Mutational analysis of a nanobody designed against archaeal SRP19

Target, the signal recognition particle 19 kDa protein (SRP19): MKQPGKRVIWPANLDSTKSREEGRKLAKGLAVQAPRLEEINEAATRLSLEAEVAAGKSRPRSWWEKGGYVILPKNDARTTMLRSLASEIKKIRAAKSSQEKTRK

Starting nanobody: EVQLVESGGGLVQAGGSLRLSCAASGFILGIGLGTWYRQAPGKEREWVAAIVGEDYIDYADSVKGRFTISRDNSKNTVYLQMNSLKPEDTAVYYCNVYARDYGGRHGNYWGQGTQVTVSS

Computed backbone of the complex, before any changes:
């Protein structure tokens, strides 16, 4: 039985505040501003994807940024997966904004 | 144990249609990622289409507008509707799914492949 491939997803990969040189892998309009690992993990759960969270880790080319990463299944639909995560984070944020407004 | 059963392949004339099915057997909670690939003889395996969750869909440029990926969560099945088929679509089509079982385990499963042959 072959081991399934895994892919490292850094928050920068879907972060609209980062340049491509800084790690963004989505068009800026599809990305989300400064996504947190917690949000990426929640988004993955909503999509029925297993996410392994490794907080406090750095990308090799930006070792000074200790935001961690998430490990997801590897496939050739990487852009679709990143887009789905970014979109779900936007939905999570929209829901929290509504709840805060209601609960005040 | 989860196993995939692919069906719907066959021989069809150019311009025709086929619908491929990829049914996950066993007790699964849901499919998170469904993907179709194809491989023609002597060529590398080629990504065709993907669906993440219910709404996040993408296609290879060579099949956009002709193929439609979909899913039926009640049957734990991923589909590929193939219209306007061309001889260059001839290949073995493989289904790959990432799914969670009722025990909370995740797995990445491959089907055995189904032959699609498009005659001119």
């Amino acid at each position: 039985m072959k081991q399934p491939g895994k892919r490292v997803i850094w928050p920068a990969n879907l972060d609209s505040t980062k340049s491509r040189e800084e790690g963004r892998k989505l068009a800026k309009g599809l990305a989300v501003q400064a996504p947190r690992l917690e949000e990426i993990n929640e988004a993955a759960t909503r999509l029925s994807l297993e996410a392994e969270v490794a907080a406090g880790k750095s990308r090799p080319r930006s070792w000074w940024e200790k935001g961690g990463y998430v490990i997801l299944p590897k496939n050739d639909a990487r852009t679709t997966m990143l887009r789905s995560l970014a979109s779900e984070i936007k939905k999570i944020r929209a829901a929290k904004s509504s709840q805060e407004k209601t609960r005040k | 144990e989860v196993q995939l059963v692919e069906s719907g392949g066959g021989l069809v004339q150019a311009g025709g249609s086929l619908r491929l099915s990829c049914a996950a057997s066993g007790f699964i909670l849901g499919i998170g990622l469904g993907t179709w690939y194809r491989q023609a003889p002597g060529k590398e395996r080629e990504w065709v289409a993907a669906i993440v969750g219910e709404d996040y869909i993408d296609y290879a440029d060579s099949v956009k507008g002709r193929f439609t990926i979909s899913r039926d969560n009640s049957k734990n099945t991923v589909y590929l509707q193939m219209n306007s088929l061309k001889p260059e679509d001839t290949a073995v089509y493989y289904c790959n799914v990432y799914a969670r079982d009722y025990g909370g385990r995740h797995g990445n499963y491959w089907g055995q492949g189904t032959q699609v042959t498009v005659s001119s």

The site comprised the target's Leu47 to Glu50 segment, strand residue Pro73, the loop bearing Asn75 and Asp76, and the helix that follows. Nanobody CDR2 lay along that helix, CDR1 met target Asn75, framework residues Tyr37 and Trp47 met target Asp76, and CDR3 reached target Leu49, Glu50 and Pro73. Residues are numbered sequentially along each chain, not by an antibody scheme.

All structures and changes in binding came from computation, not measurement. Each step mutated the reference, the best nanobody so far, beginning with the starting design.

Step 1. E54D and H106Y together left predicted binding essentially unchanged. CDR2 position 54 made no lasting target contact with either acid. In CDR3, His106 had lain against target Glu50, and the larger tyrosine ring also covered Ser48 and Leu49. This wider contact brought no evident net gain, and neither mutation was kept.

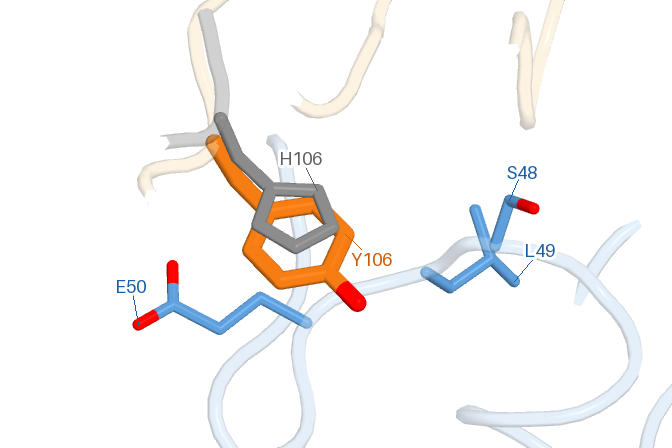
H106Y beside target Ser48, Leu49 and Glu50, with the old side chain gray, the new one orange and target residues blue. Throughout, dashed lines are the polar contacts of just the one model drawn; some don't hold up in repeat predictions, and the text doesn't count them.

Step 2. For L33F with N108S, the predicted effect was strongly positive. Leu33 in CDR1 had rested against target Asn75, whereas phenylalanine also reached Leu49, Pro73 and Met81. In CDR3, Asn108 had grazed target Lys74, and serine made no stable contact. An aromatic ring filling a largely nonpolar patch was the likelier explanation, although the mutations were not separated. This design became the reference.

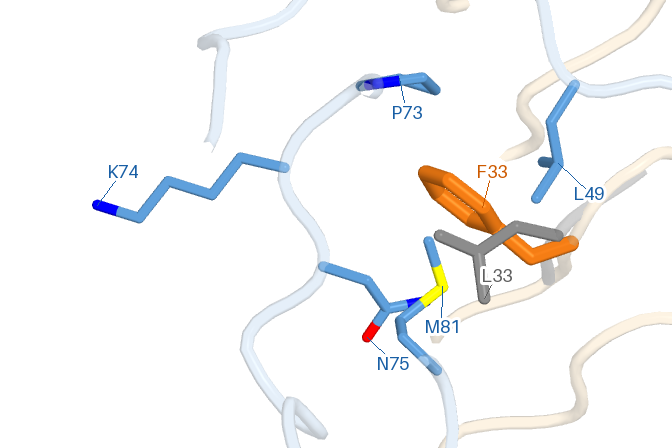
L33F with target Leu49, Pro73, Lys74, Asn75 and Met81.

Step 3. V52L was predicted to impair binding severely. Val52 in CDR2 had sat against Thr80, Met81 and Ser84 of the target helix, and no reliable binding arrangement emerged with leucine. The longer side chain may have been hard to accommodate among these particular neighbors, but no contacts were available to confirm this. The reference stood.

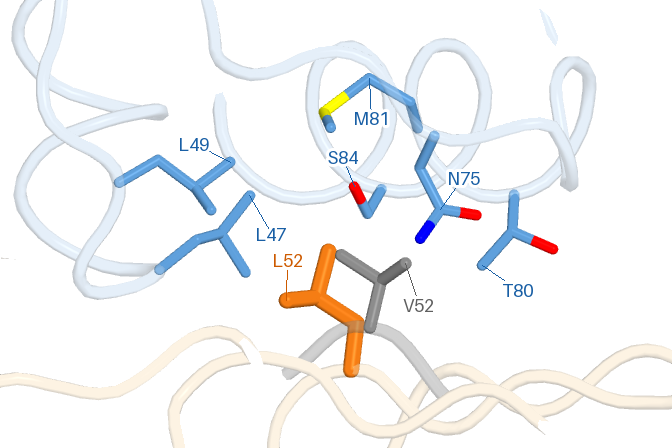
V52L with target Leu47, Leu49, Asn75, Thr80, Met81 and Ser84.

Step 4. A50R had a large negative predicted effect. Ala50 in CDR2 had lightly touched target Asn75 and Ala77, and the arginine variant could not be placed with confidence. The space against this loop was probably too small for a long, charged side chain, even with target Asp76 nearby. Alanine was retained.

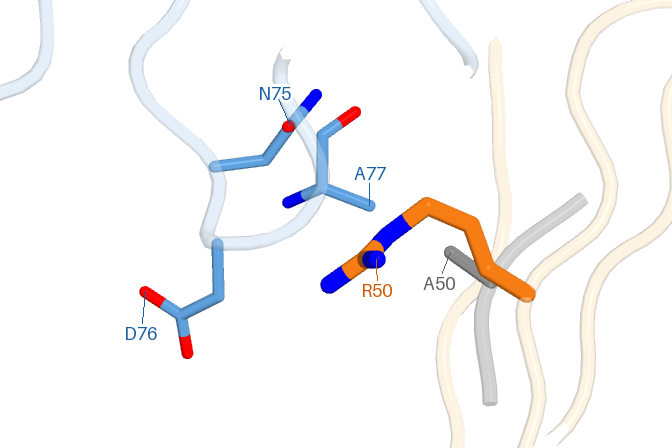
A50R with target Asn75, Asp76 and Ala77.

Step 5. Combining G107D and Y109E was predicted to impair binding greatly. Neither CDR3 residue had made a persistent target contact, and the variant had no dependable pose, so contacts did not explain the loss. Added negative charge or an altered loop shape might have been responsible. Both mutations were discarded.

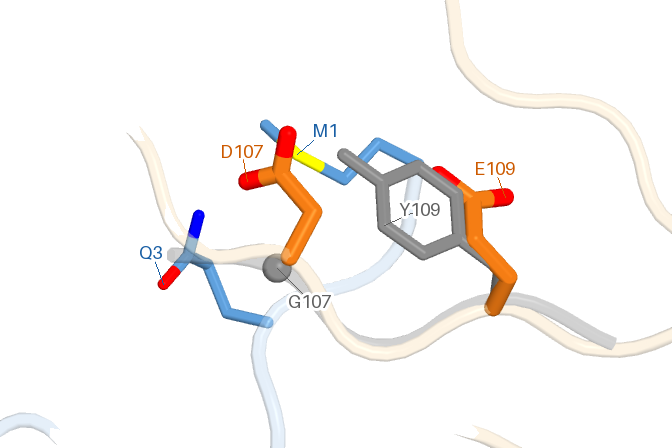
G107D and Y109E, overlaid on the earlier design's pose, with target Met1 and Gln3.

Step 6. The predicted effect of F33L, H106Y and S108N was strongly negative. Leu33 kept target Asn75 but lost Leu49, Pro73 and Met81. Tyr106 again spanned target Ser48 to Glu50, and Asn108 brushed Lys74. Elsewhere, nanobody Val52 gained contact with target Leu47, and nanobody Tyr98 shifted its hydrogen bond from the backbone of target Glu50 to its side chain. Tyr106 apparently could not offset the reversal of step 2, and the reference was unchanged.

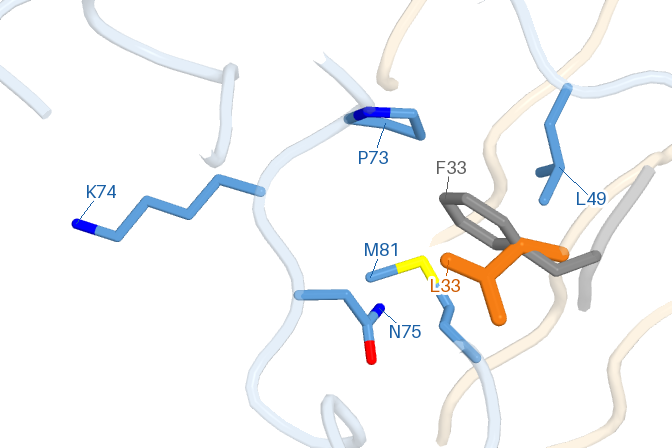
F33L with target Leu49, Pro73, Lys74, Asn75 and Met81.

Step 7. F33L paired with H106L was predicted to impair binding sharply. The pose shifted, leaving Leu33 only skimming the target and Leu106 against target Pro73 instead of Glu50. Nanobody Tyr98 lost its contact with target Leu49 and its bond to the Glu50 backbone. In exchange, nanobody Val52 reached target Leu47 and Leu49, and nanobody Asp58 formed a salt bridge with target Arg83. The variant was dropped. Steps 6 and 7 both pointed to the Phe33 ring, though neither isolated it.

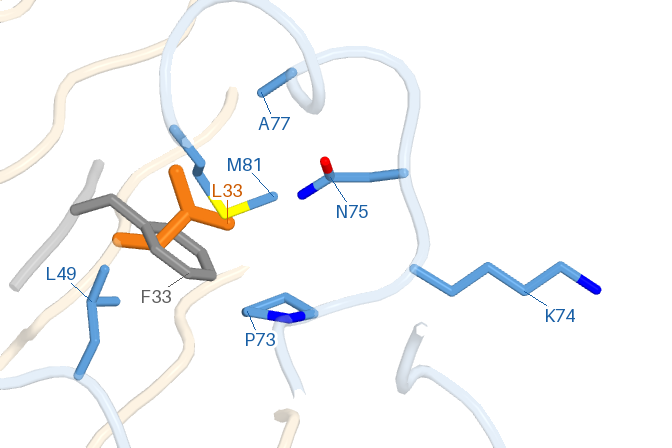
F33L with target Leu49, Pro73, Lys74, Asn75, Ala77 and Met81.

Step 8. With G32H and D58Y, the predicted effect was large and negative. Gly32 in CDR1 had lain just within reach of target Leu47, Ser48 and Leu49, and Asp58 in CDR2 had rested on target Thr80. No trustworthy complex was obtained. Either ring could have crowded the interface, and neither mutation was retained.

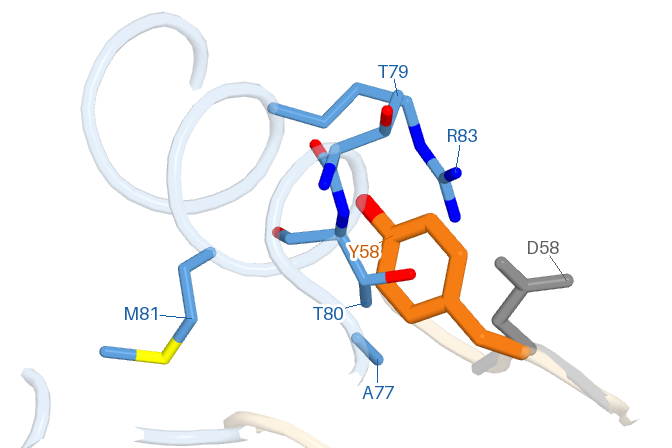
D58Y, overlaid on the earlier design's pose, with target Ala77, Thr79, Thr80, Met81 and Arg83.

Step 9. I57T, D58E and H106Y were together predicted to improve binding. CDR2 position 57 kept its backbone hydrogen bond to target Arg83. Where Asp58 had only met target Thr80, Glu58 also lay against Ala77 and Arg78, and hydrogen-bonded to the backbone from Arg78 to Thr80 and to the Thr79 side chain. Its longer reach probably let the carboxylate cap the start of the helix, where backbone NH groups lack partners. Tyr106 covered target Ser48 to Glu50 and bonded through its backbone to Gln3. Nanobody Val52 and Tyr56 lost target Met81 and Leu47, respectively. Credit could not be divided, and all three mutations entered the reference.

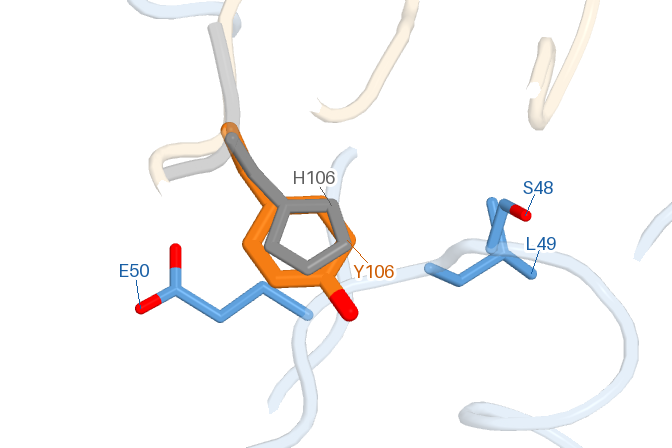
H106Y with target Ser48, Leu49 and Glu50.

Step 10. V52K was predicted to impair binding heavily. Val52 had contacted target Thr80 and Ser84, and the lysine variant found no credible pose. Burying a charge against this uncharged part of the helix was probably costly. Valine remained in the reference.

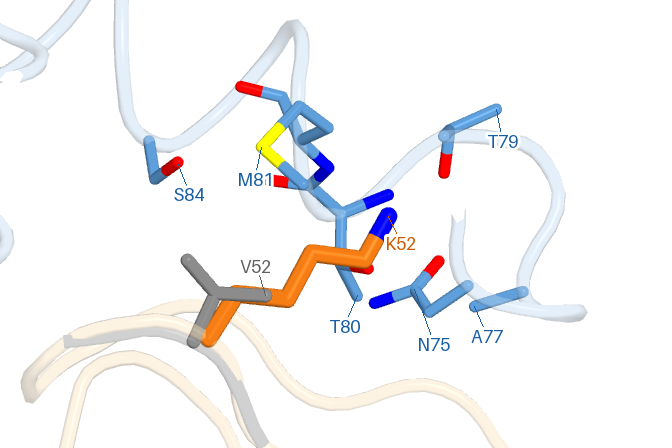
V52K, overlaid on the earlier design's pose, with target Asn75, Ala77, Thr79, Thr80, Met81 and Ser84.

Step 11. The pair E58D and S108N had a strongly negative predicted effect. Asp58 lost the hydrogen-bond network of glutamate and only grazed target Thr80. Ser108, which in this reference bonded to the backbone of target Lys2, gave way to an asparagine with no lasting contact, and nanobody Tyr109 lost target Met1. Because aspartate kept the charge, reach seemed important at position 58, but release of the target's N-terminus could also have explained the loss. Neither mutation was kept.

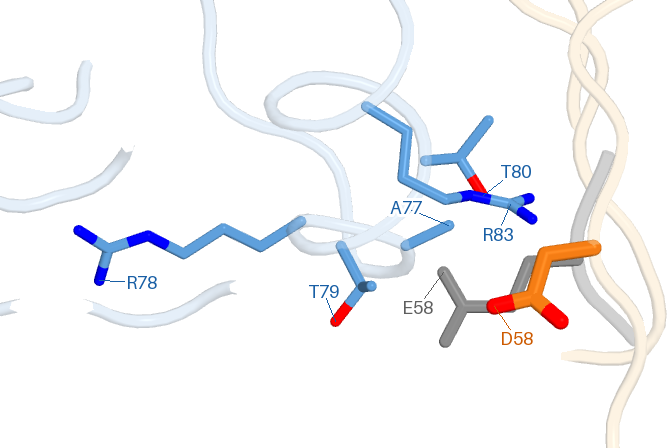
E58D with target Ala77, Arg78, Thr79, Thr80 and Arg83.

Step 12. V52L, made on the reference from step 9, was predicted to improve binding. Leucine kept valine's contacts with target Thr80 and Ser84, added Leu47 and Leu49, and bonded through its backbone to Ser84. Nanobody Thr35 and Glu58 gained hydrogen bonds to target Asn75 and Thr80, respectively, while nanobody Phe33 lost target Pro73. The same mutation had failed in step 3, so its value depended on I57T, D58E or H106Y, which may have reseated the nanobody enough to admit a larger hydrophobic group. Leu52 joined the reference.

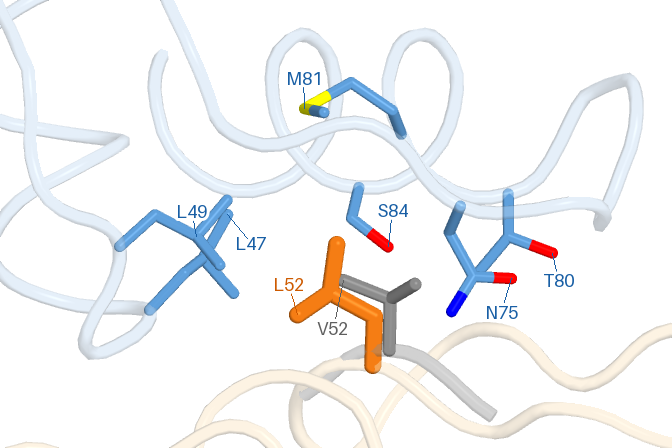
V52L with target Leu47, Leu49, Asn75, Thr80, Met81 and Ser84.

Step 13. For G32A, the predicted effect was severely negative. Gly32 had made only glancing contact with target Leu47 to Leu49, yet adding a methyl group left no convincing pose. Together with step 8, this suggested that CDR1 needed either the close approach or the backbone freedom that glycine allows. Glycine stayed.

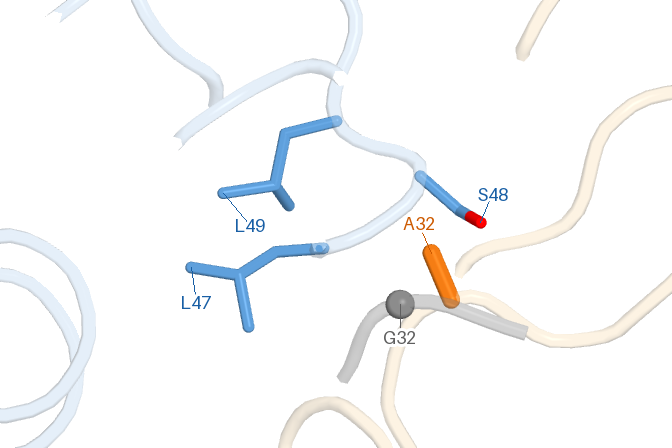
G32A with target Leu47, Ser48 and Leu49.

Step 14. The predicted effect of I31A was neutral. Isoleucine and alanine at this CDR1 position both just brushed target Leu47 and Ser48, so the larger side chain seemed to contribute little. The reference kept Ile31.

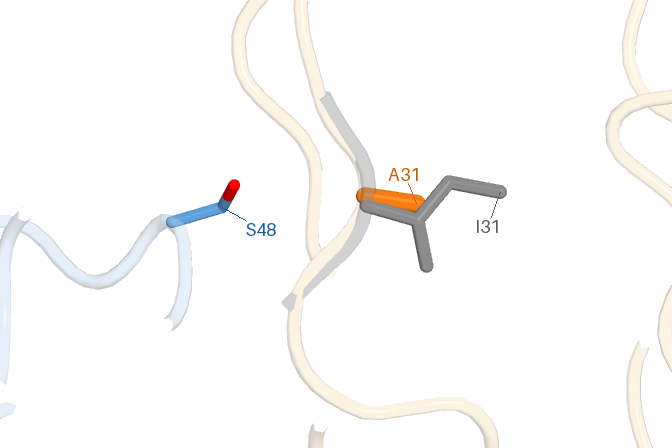
I31A with target Ser48.

Step 15. L52V, Y106H and S108D were jointly predicted to impair binding substantially. Val52 lost target Leu49 and the backbone bond to Ser84. His106 hydrogen-bonded to target Glu50 but gave up Gln3, Ser48 and Leu49. Asp108 kept the backbone pairing with target Lys2 and met Pro4. Nanobody Phe33 exchanged target Leu49 for Pro73, and nanobody Thr35 lost its bond to target Asn75. Uncovering Leu49 was a plausible cause, though no single mutation could be blamed. All three were discarded.

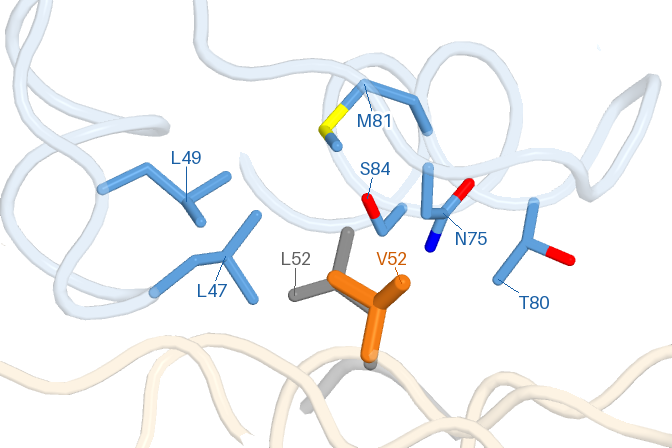
L52V with target Leu47, Leu49, Asn75, Thr80, Met81 and Ser84.

Step 16. Y56I had a positive predicted effect. Tyr56 in CDR2 had lain against target Arg83, Ser84 and Ser87, and no longer made its starting hydrogen bonds to Ser87, Glu88 and Lys91. Isoleucine kept Arg83 and Ser84 and traded Ser87 for Thr80. The compact, branched side chain probably fitted the helix surface more closely, outweighing a lost hydrogen bond between nanobody Glu58 and target Thr80. The variant became the reference.

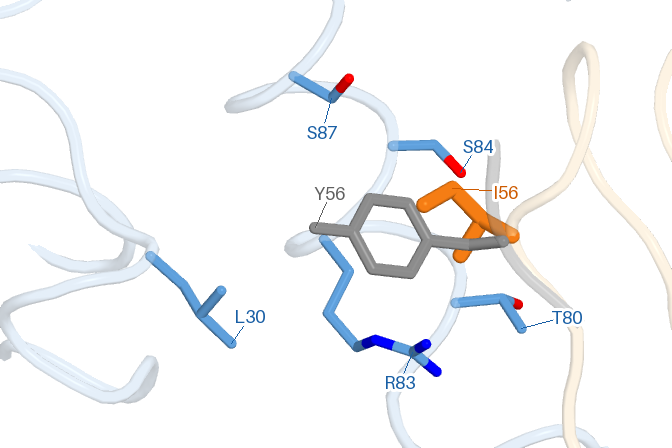
Y56I with target Leu30, Thr80, Arg83, Ser84 and Ser87.

Step 17. F33R was predicted to impair binding greatly. Phe33 had nestled against target Leu49, Asn75 and Met81, and the arginine variant gave no reliable complex. A flexible, charged side chain was probably ill suited to this mostly nonpolar patch. Phenylalanine was retained.

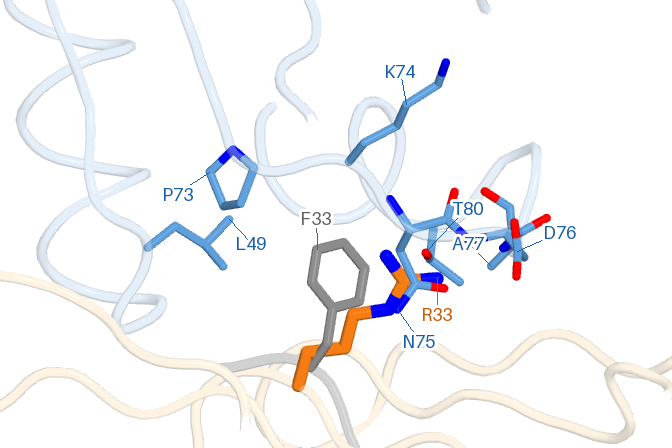
F33R, overlaid on the earlier design's pose, with target Leu49, Pro73, Lys74, Asn75, Asp76, Ala77 and Thr80.

The best design was that of step 16, carrying L33F, V52L, Y56I, I57T, D58E, H106Y and N108S. Its interface was modelled with confidence, and its predicted binding was far better than that of the starting nanobody.

Final nanobody: EVQLVESGGGLVQAGGSLRLSCAASGFILGIGFGTWYRQAPGKEREWVAAILGEDITEYADSVKGRFTISRDNSKNTVYLQMNSLKPEDTAVYYCNVYARDYGGRYGSYWGQGTQVTVSS

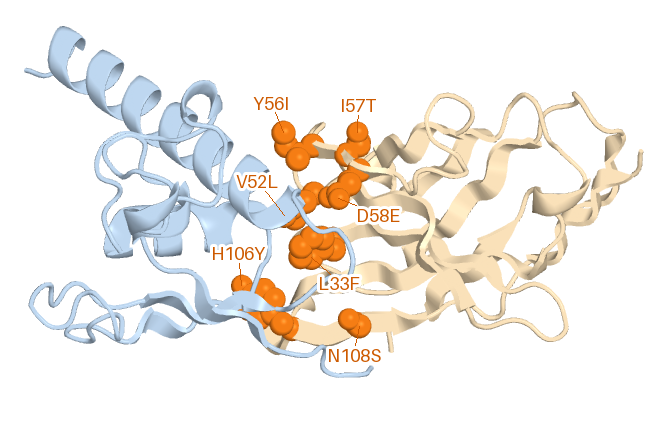
The final complex, with the target pale blue, the nanobody pale orange and side chains that differ from the start as orange spheres.

Overall, the predictions favored nonpolar coverage of target Leu49 and the adjacent helix. On the nanobody, this meant an aromatic ring at position 33, a compact hydrophobic residue at 56, tyrosines at 98 and 106, and leucine at 52, which helped only after the mutations of step 9. The favored designs also had polar anchors: nanobody Glu58 at the start of the target helix, Thr35 and Tyr37 at target Asn75 and Asp76, the backbone of position 57 at target Arg83, and Ser108 at target Lys2. The residues at 57, 58, 106 and 108 were only ever changed in combination, so their individual value remained uncertain.

The predictions disfavored long, positively charged side chains at nanobody positions 33, 50 and 52, even slight added bulk at Gly32, and paired acids at 107 and 109. Variants that shortened Phe33 to leucine or Glu58 to aspartate also fared poorly, whereas peripheral positions 31 and 54 appeared to tolerate the changes tried.